The surface this binder covered on 4-hydroxy-4-methyl-2-oxoglutarate aldolase, an enzyme from Scenedesmaceae, spanned two helices and several neighboring loops. Arginines and acidic residues dotted the site, with leucines and prolines offering nonpolar footholds among them. The binder was a three-helix minibinder of 65 residues.

Target sequence: MPQTADLCDEYIGDIASYVAGDKSVAVLPGVFKCYGGNRSFSGPAFTVRCHECNTLVRRALEGPGEGRVLVVAGGGAMRCALIGDALGELGVRNGWKGIVVDGPIRDSQAMSSMQLGVKALGTCPLKSDKEAADQGQQQVAVQVQGVTVSPGDWVYADWDGILVSKKQLK

Starting binder sequence: MKYKKWYEEYQAAYRELFKLYASGKITFEEYVKRFKEIEEYFDKFSDEREAFWEEFEEEYERRRR

Predicted starting complex, target first:
Amino acid sequence: MPQTADLCDEYIGDIASYVAGDKSVAVLPGVFKCYGGNRSFSGPAFTVRCHECNTLVRRALEGPGEGRVLVVAGGGAMRCALIGDALGELGVRNGWKGIVVDGPIRDSQAMSSMQLGVKALGTCPLKSDKEAADQGQQQVAVQVQGVTVSPGDWVYADWDGILVSKKQLK
Amino acid sequence: MKYKKWYEEYQAAYRELFKLYASGKITFEEYVKRFKEIEEYFDKFSDEREAFWEEFEEEYERRRR
């Protein structure tokens, strides 16, 4: 996978070009931290929108990843973890390239040794609510830190950040 | 594995649908429509889904030790 900084140089340019452009390649704010064993990862997005309920996150990971990146739009809520080690391992088993969580994870030590990309806002040891009335939606356009991520958008993540592109880059 | 066959059918349904989309044989709109139809079908098997998850989680915990 090309480095995200190099992709920015090639497809965007500088901040003035980014602000003026159409955001066909978008840069997520630098608030995500690396938790997975794979620090660089990329693939088409599979999106989940949810609020403090990980039922649909589990449902997505139960399916075949096919080299996709799961994008969990948790709204930036920090009160409970949306993914822990068992779900991370399920993602590895089912061929997911990585998971981007707009919210916290737990079991970060176990996650750090998995062959999986994991980007998240932080950690929280408290698990999410399985009985929420609104479980969310899968495979819809979502908002992640002010950036729209649609199903099938290409995600590129490494040590420096996360890019979302309407087309496969490179 | 008591529910392994259910799980394999679940995986196969989504995998075949994604292949059609990824190869360009169906549009994304049609992919989303069929994705929802598969979800509705497998929602009938909530007991099997939970049983599979419990078995997976137990296996994971044994290996983690």
């Amino acid at each position: 996978m090309p480095q995200t900084a190099d992709l920015c140089d090639e497809y965007i340019g500088d901040i003035a070009s980014y602000v003026a452009g159409d955001k066909s390649v978008a840069v997520l704010p630098g608030v995500f931290k690396c938790y997975g064993g794979n620090r660089s990862f990329s693939g088409p997005a599979f999106t989940v929108r949810c609020h403090e309920c990980n039922t649909l996150v589990r449902r997505a990971l139960e399916g075949p990843g096919e080299g996709r990146v799961l994008v969990v739009a948790g709204g930036g809520a920090m009160r409970c973890a949306l993914i822990g080690d068992a779900l991370g391992e399920l993602g590895v088993r089912n061929g997911w390239k990585g998971i981007v969580v707009d919210g916290p994870i737990r079991d970060s030590q176990a996650m750090s040794s998995m062959q999986l990309g994991v980007k998240a806002l932080g950690t929280c040891p408290l698990k999410s609510d399985k009985e929420a009335a609104d479980q969310g939606q899968q495979q819809v356009a979502v908002q992640v830190q002010g950036v729209t991520v649609s199903p099938g958008d290409w995600v590129y993540a490494d040590w420096d950040g996360i890019l979302v592109s309407k087309k496969q880059l490179k | 594995m008591k529910y392994k066959k259910w799980y394999e059918e679940y995986q196969a349904a989504y995998r075949e649908l994604f292949k059609l989309y990824a190869s360009g044989k169906i549009t994304f709109e049609e992919y989303v429509k069929r994705f929802k139809e598969i979800e509705e079908y497998f929602d009938k098997f909530s007991d099997e889904r939970e049983a599979f998850w419990e078995e997976f989680e137990e296996e994971y915990e044994r290996r983690r030790r």

All the structures and binding effects described here were computed, and none was measured. Each variant was built from, and compared with, the incumbent, meaning the best design up to that point.

## Variant 1: F18Q+D43W+W53F

In the starting binder, F18 on helix 1 lay against the target's E66 and R68, D43 on helix 2 formed a salt bridge with R59, and W53 on helix 3 covered R58, A86, L87 and L90. Mutating all three gave a much poorer predicted binder. It could not be placed reliably on the target, and no single mutation could be blamed.

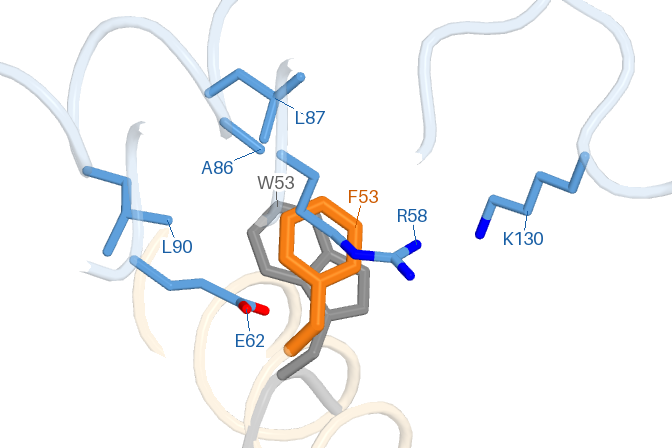
W53F near target R58, A86, L87 and L90, with the old side chain in gray, the new one in orange and target residues in blue. Dashes in these pictures mark polar contacts in a single prediction; only those that persist from model to model count as bonds in the text.

## Variant 2: Y10R+E39D+F56E

Binder Y10 hydrogen-bonded to the backbone of target R59 and touched E62. Binder E39 paired with R59, while F56 rested on the target's E89, L90 and R93. The combination was predicted to weaken binding severely, and no dependable complex emerged. Putting an acid beside target E89 and L90 may have contributed, as may shortening the reach toward R59.

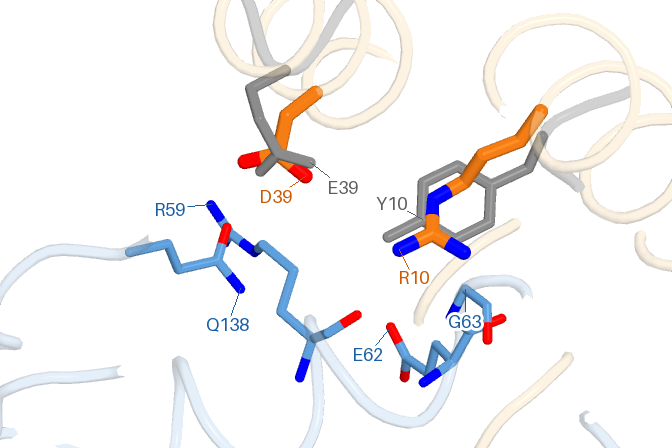
Y10R and E39D, laid onto the earlier design's pose, near target R59, E62 and Q138.

## Variant 3: Y10R

Here only Y10, the helix 1 neighbor of target R59 and E62, was mutated. The change was expected to hurt, though less than the preceding trio. Arginine kept the backbone bond to R59 and added both a backbone bond and a salt bridge to E62. However, binder Y7 lost its own bond to E62 and Q11 came away from target P64, so the gains may have come at its neighbors' expense.

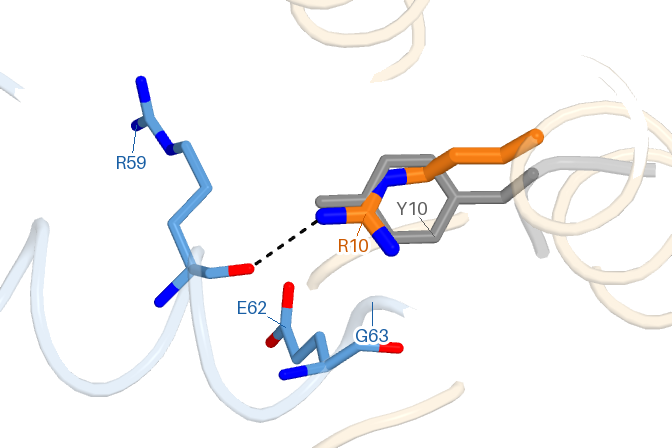
Y10R beside target R59, E62 and G63.

## Variant 4: E39R

On helix 2, E39 lay along target R59 and formed a salt bridge with it. Reversing its charge was predicted to impair binding greatly. No trustworthy arrangement was found, but the likely cause was the exchange of an attraction for repulsion between arginines.

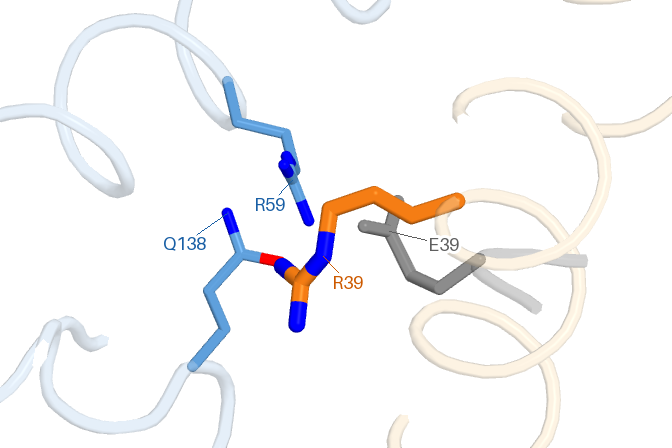
E39R, superimposed on the earlier design's pose, with target R59 and Q138.

## Variant 5: Q11L+F28V+F56V

Binder Q11 bonded to the backbone of target E62 and touched G63 and P64. Of the two binder phenylalanines, F28 met target P151 and F56 met E89, L90 and R93. This variant was a far poorer predicted binder, with no clear docking position. Valines may have left gaps where the rings had been, and leucine's side chain cannot hydrogen-bond, but these effects could not be separated.

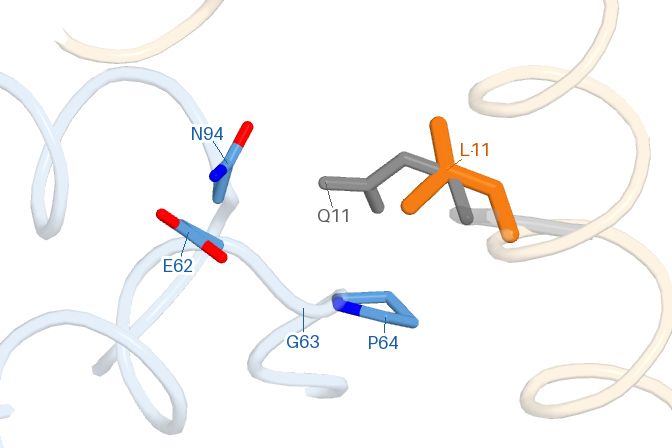
Q11L among target E62, G63, P64 and N94.

## Variant 6: Y7V+Q11L+V32T

Binder Y7 and Q11 both hydrogen-bonded to the backbone of target E62, and Y7 also reached N94. On helix 2, V32 only grazed target Q139. Together the mutations were expected to hurt badly. The binder's placement became uncertain, possibly because helix 1 had given up polar groups that helped align it.

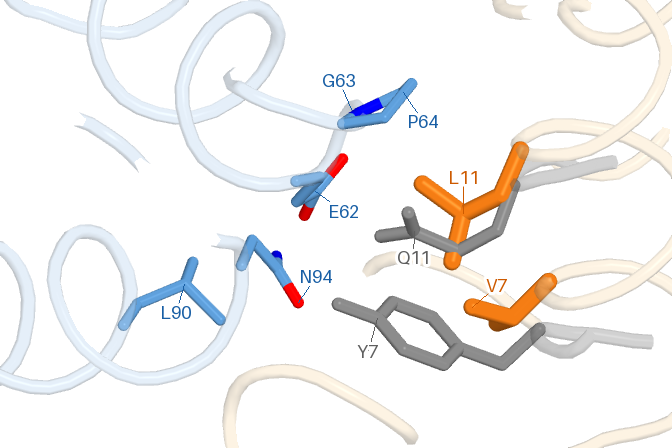
Q11L and Y7V near target E62, P64 and N94.

## Variant 7: M1L

At the binder's amino terminus, M1 made only glancing contact with target R93. Leucine left predicted binding essentially unchanged, and the starting design remained the incumbent. The new residue had no lasting contact with the target, suggesting that this position contributed little.

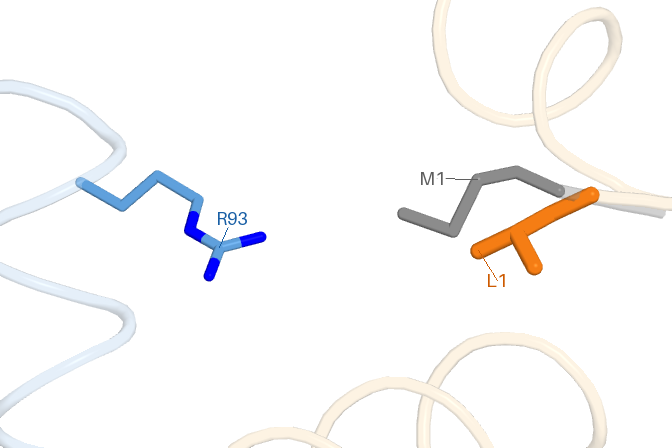
M1L with target R93.

## Variant 8: E50W

E50, on helix 3, formed a salt bridge with target R58. Tryptophan in its place was predicted to weaken binding. The ring leaned on R58 but could not offset its charge, a plausible reason for the decline. Farther along the helix, binder R63 also lost its salt bridge to target E89.

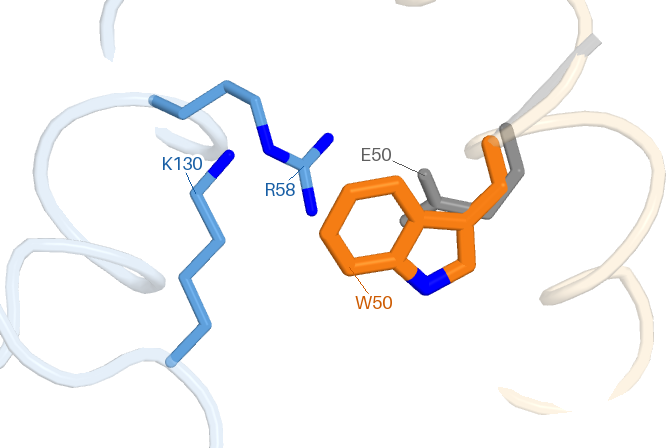
E50W near target R58 and K130.

## Variant 9: E50Q

Glutamine offered target R58 a neutral partner of about the same size as binder E50. The result was a poorer predicted binder. A hydrogen bond replaced the salt bridge, and binder R63 again parted from target E89. Taken with the tryptophan result, this suggested that the negative charge itself mattered.

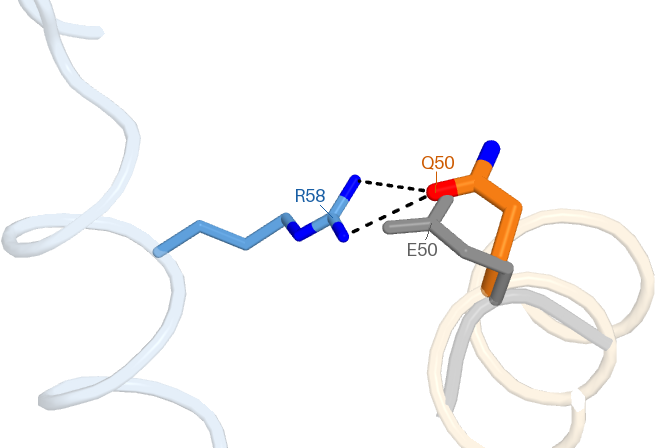
E50Q beside target R58.

## Variant 10: F18L

The ring of binder F18 sat against E66 and R68 in a target loop. Leucine was predicted to strengthen binding greatly, and this variant became the incumbent.

L18 touched the same residues, but contacts shifted along helix 1. Binder Y14 gained a hydrogen bond to target R68, and both Y10 and Y14 met G63. Meanwhile Y10 let go of target R59 and E62, and Y7 lost its bond to E62. The smaller side chain may have let the helix settle more comfortably against the loop.

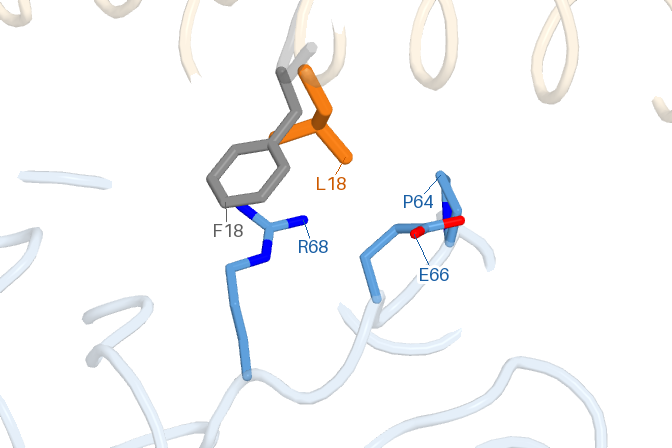
F18L with target P64, E66 and R68.

## Variant 11: L18Y

Tyrosine put a ring back where the incumbent's L18 met target E66 and R68. It was predicted to impair binding. Those contacts survived, but helix 1 partly returned to its earlier pattern: Y10 and Y14 left target G63, and Y14 lost its bond to R68. That fitted the idea that an aromatic ring was too bulky here.

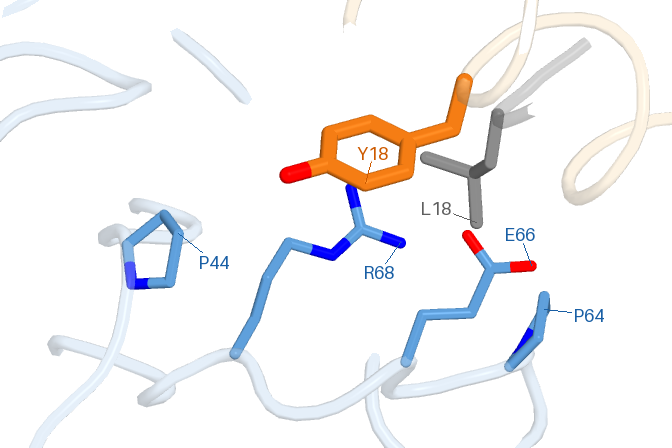
L18Y near target P64, E66 and R68.

## Variant 12: E57L+R64N+R65Q

Toward the binder's carboxyl end, E57 just brushed target A86, and neither R64 nor R65 held a steady contact in the incumbent. Changing the three produced a much poorer predicted binder. The replacements were no more engaged with the target, so local contacts did not explain the drop. On helix 1, Y14 lost hold of target G63 and R68, for no evident reason.

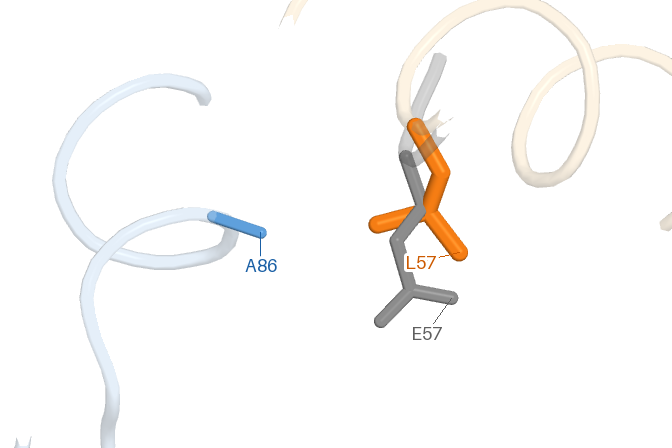
E57L beside target A86.

## Variant 13: W53F

Binder W53 spread across R58, A86, L87 and L90 on the target's helices. Reducing it to phenylalanine was predicted to weaken binding sharply. F53 kept the other contacts but no longer reached A86. Binder F56 picked up A86, and R49 gained a backbone hydrogen bond with target R58. The smaller ring may have filled the site less well, at least with the rest of this incumbent unchanged.

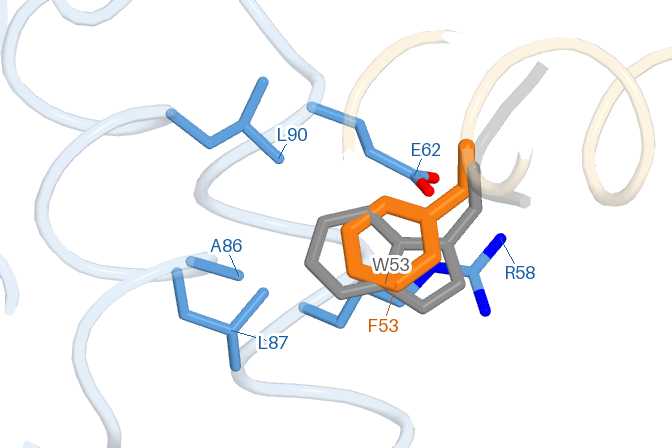
W53F among target R58, A86, L87 and L90.

## Variant 14: Q11W

In the incumbent, Q11 bonded to the backbone of target E62 and touched P64. Tryptophan here was expected to hurt. It preserved both interactions and also reached target G63 and N94, but binder Y7 lost its bond to N94, Y10 left G63, and Y14 no longer lay against R68. The large ring probably crowded its neighbors.

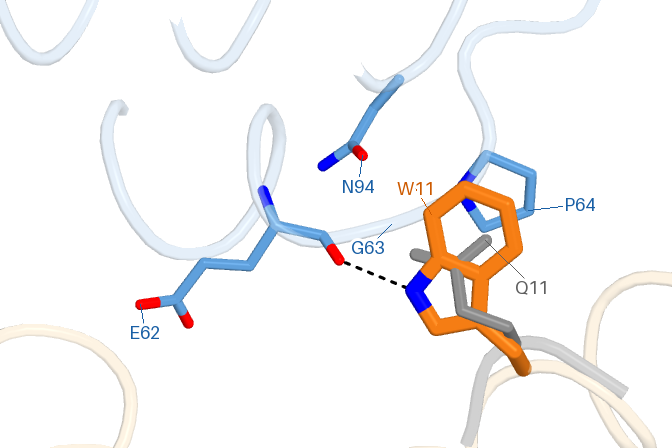
Q11W with target E62, G63, P64 and N94.

## Variant 15: Y14W+F52Y+F56T

Binder Y14 lay over target G63 and P64 and bonded to R68. On helix 3, F52 had no stable partner, while F56 covered target E89, L90 and R93. The variant was a far poorer predicted binder and could not be docked with confidence. Extra bulk at position 14 or lost packing at 56 could have been responsible, though neither was tested alone.

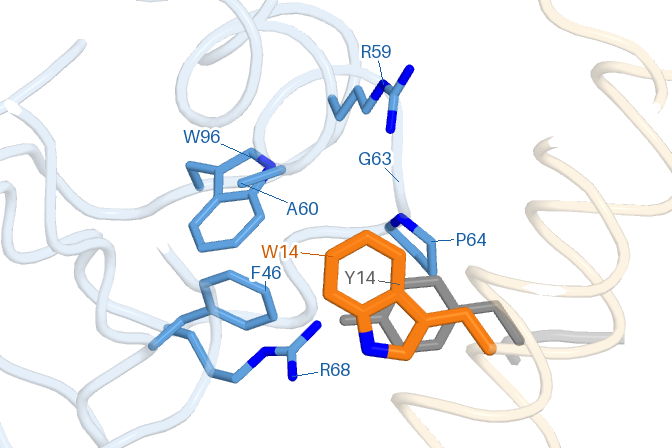
Y14W near target G63, P64 and R68.

## Variant 16: R15S+R49Y+R65K

Binder R15 touched target P64 and paired with E66. Binder R49 paired with E62 despite sitting near the positive R59, and R65 had no regular contact. Replacing these arginines was predicted to impair binding severely. The complex was too uncertain to interpret, but removing the positive partners of target E62 and E66 was a plausible cause.

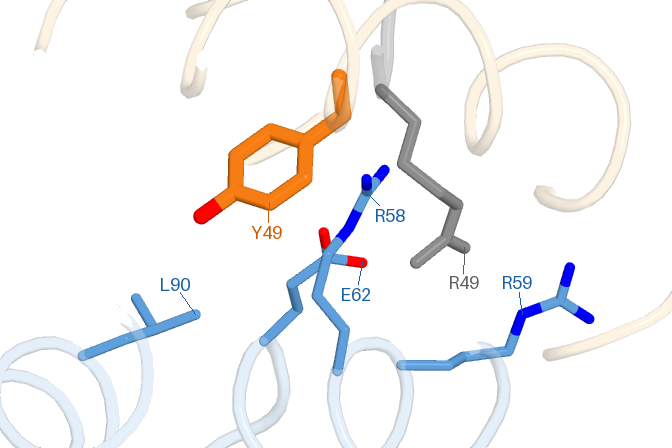
R49Y, overlaid on the earlier design's pose, near target R58, R59 and E62.

## Variant 17: L18E

Binder L18 touched both the acidic E66 and the basic R68 of the target. Glutamate was expected to hurt a great deal. It formed a salt bridge with R68 but lost contact with E66, and binder Y14 again gave up its bond to R68. Repulsion from E66 and the loss of nonpolar packing may have outweighed the new ion pair.

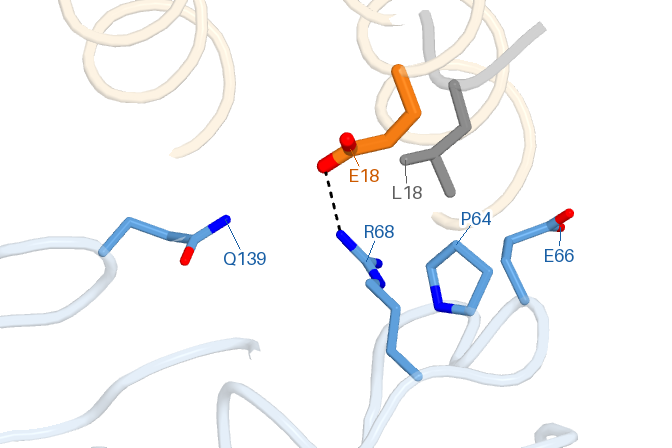
L18E with target P64, E66, R68 and Q139.

## Variant 18: Y14L+F28M+W53F

These mutations changed an aromatic residue on each binder helix. Y14 contacted target G63, P64 and R68, F28 rested on P151 and G152, and W53 covered R58, A86, L87 and L90. The combination was predicted to improve binding, and it became the incumbent.

Each replacement covered less ground: L14 kept target P64, M28 kept P151, and F53 kept R58, L87 and L90. Elsewhere, binder R15 settled against target E66, F56 reached A86, and E59 formed a salt bridge with R93. Since W53F alone had been strongly unfavorable, Y14L, F28M or both evidently made the difference, perhaps by letting the bundle seat differently.

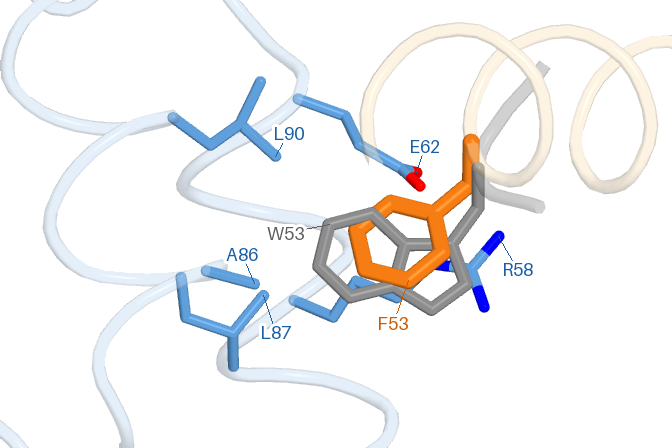
W53F near target R58, E62, A86, L87 and L90.

## The resulting design

Variant 18 was the best design overall. It carried Y14L+F18L+F28M+W53F and was a far better predicted binder than the starting design.

Final binder sequence: MKYKKWYEEYQAALRELLKLYASGKITMEEYVKRFKEIEEYFDKFSDEREAFFEEFEEEYERRRR

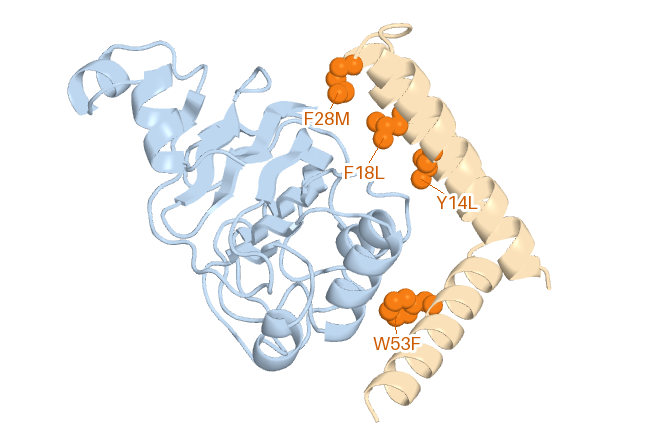
The whole final complex, with the target in pale blue, the binder in pale orange and side chains that differ from the start as orange spheres.

## What this target wants from a binder

The predictions favored matching the target's charges. The clearest cases were glutamates at binder positions 39 and 50, facing target R59 and R58. The final model also paired binder D43 with target R59, R15 with E66, R49 with E62, E59 with R93, R63 with E89 and R64 with D85, although none of these was tested alone.

Along the target loop from P64 to R68, the predictions favored medium-sized nonpolar side chains. Leucine did better than phenylalanine, tyrosine or glutamate at binder position 18, while leucine at 14 was supported only in combination. Nearby, binder Y7 and Q11 supplied hydrogen bonds to target N94 and E62. On helix 2, M28 met target P151, Y31 bonded to R68 and Q139, and F35 covered F46, Q138 and Q139.

Over the target helix around A86 and L90, the favored design kept aromatic rings at binder positions 52, 53, 56 and 60, with phenylalanine at 53 succeeding only alongside L14 and M28.

The predictions argued against reversing the charge at binder position 39, neutralizing 50, or adding bulk at 11 and 18. They also cautioned against judging a mutation by its own new contacts: Y10R, Q11W and L18E each gained an interaction while their neighbors lost others, and each gave a poorer predicted binder.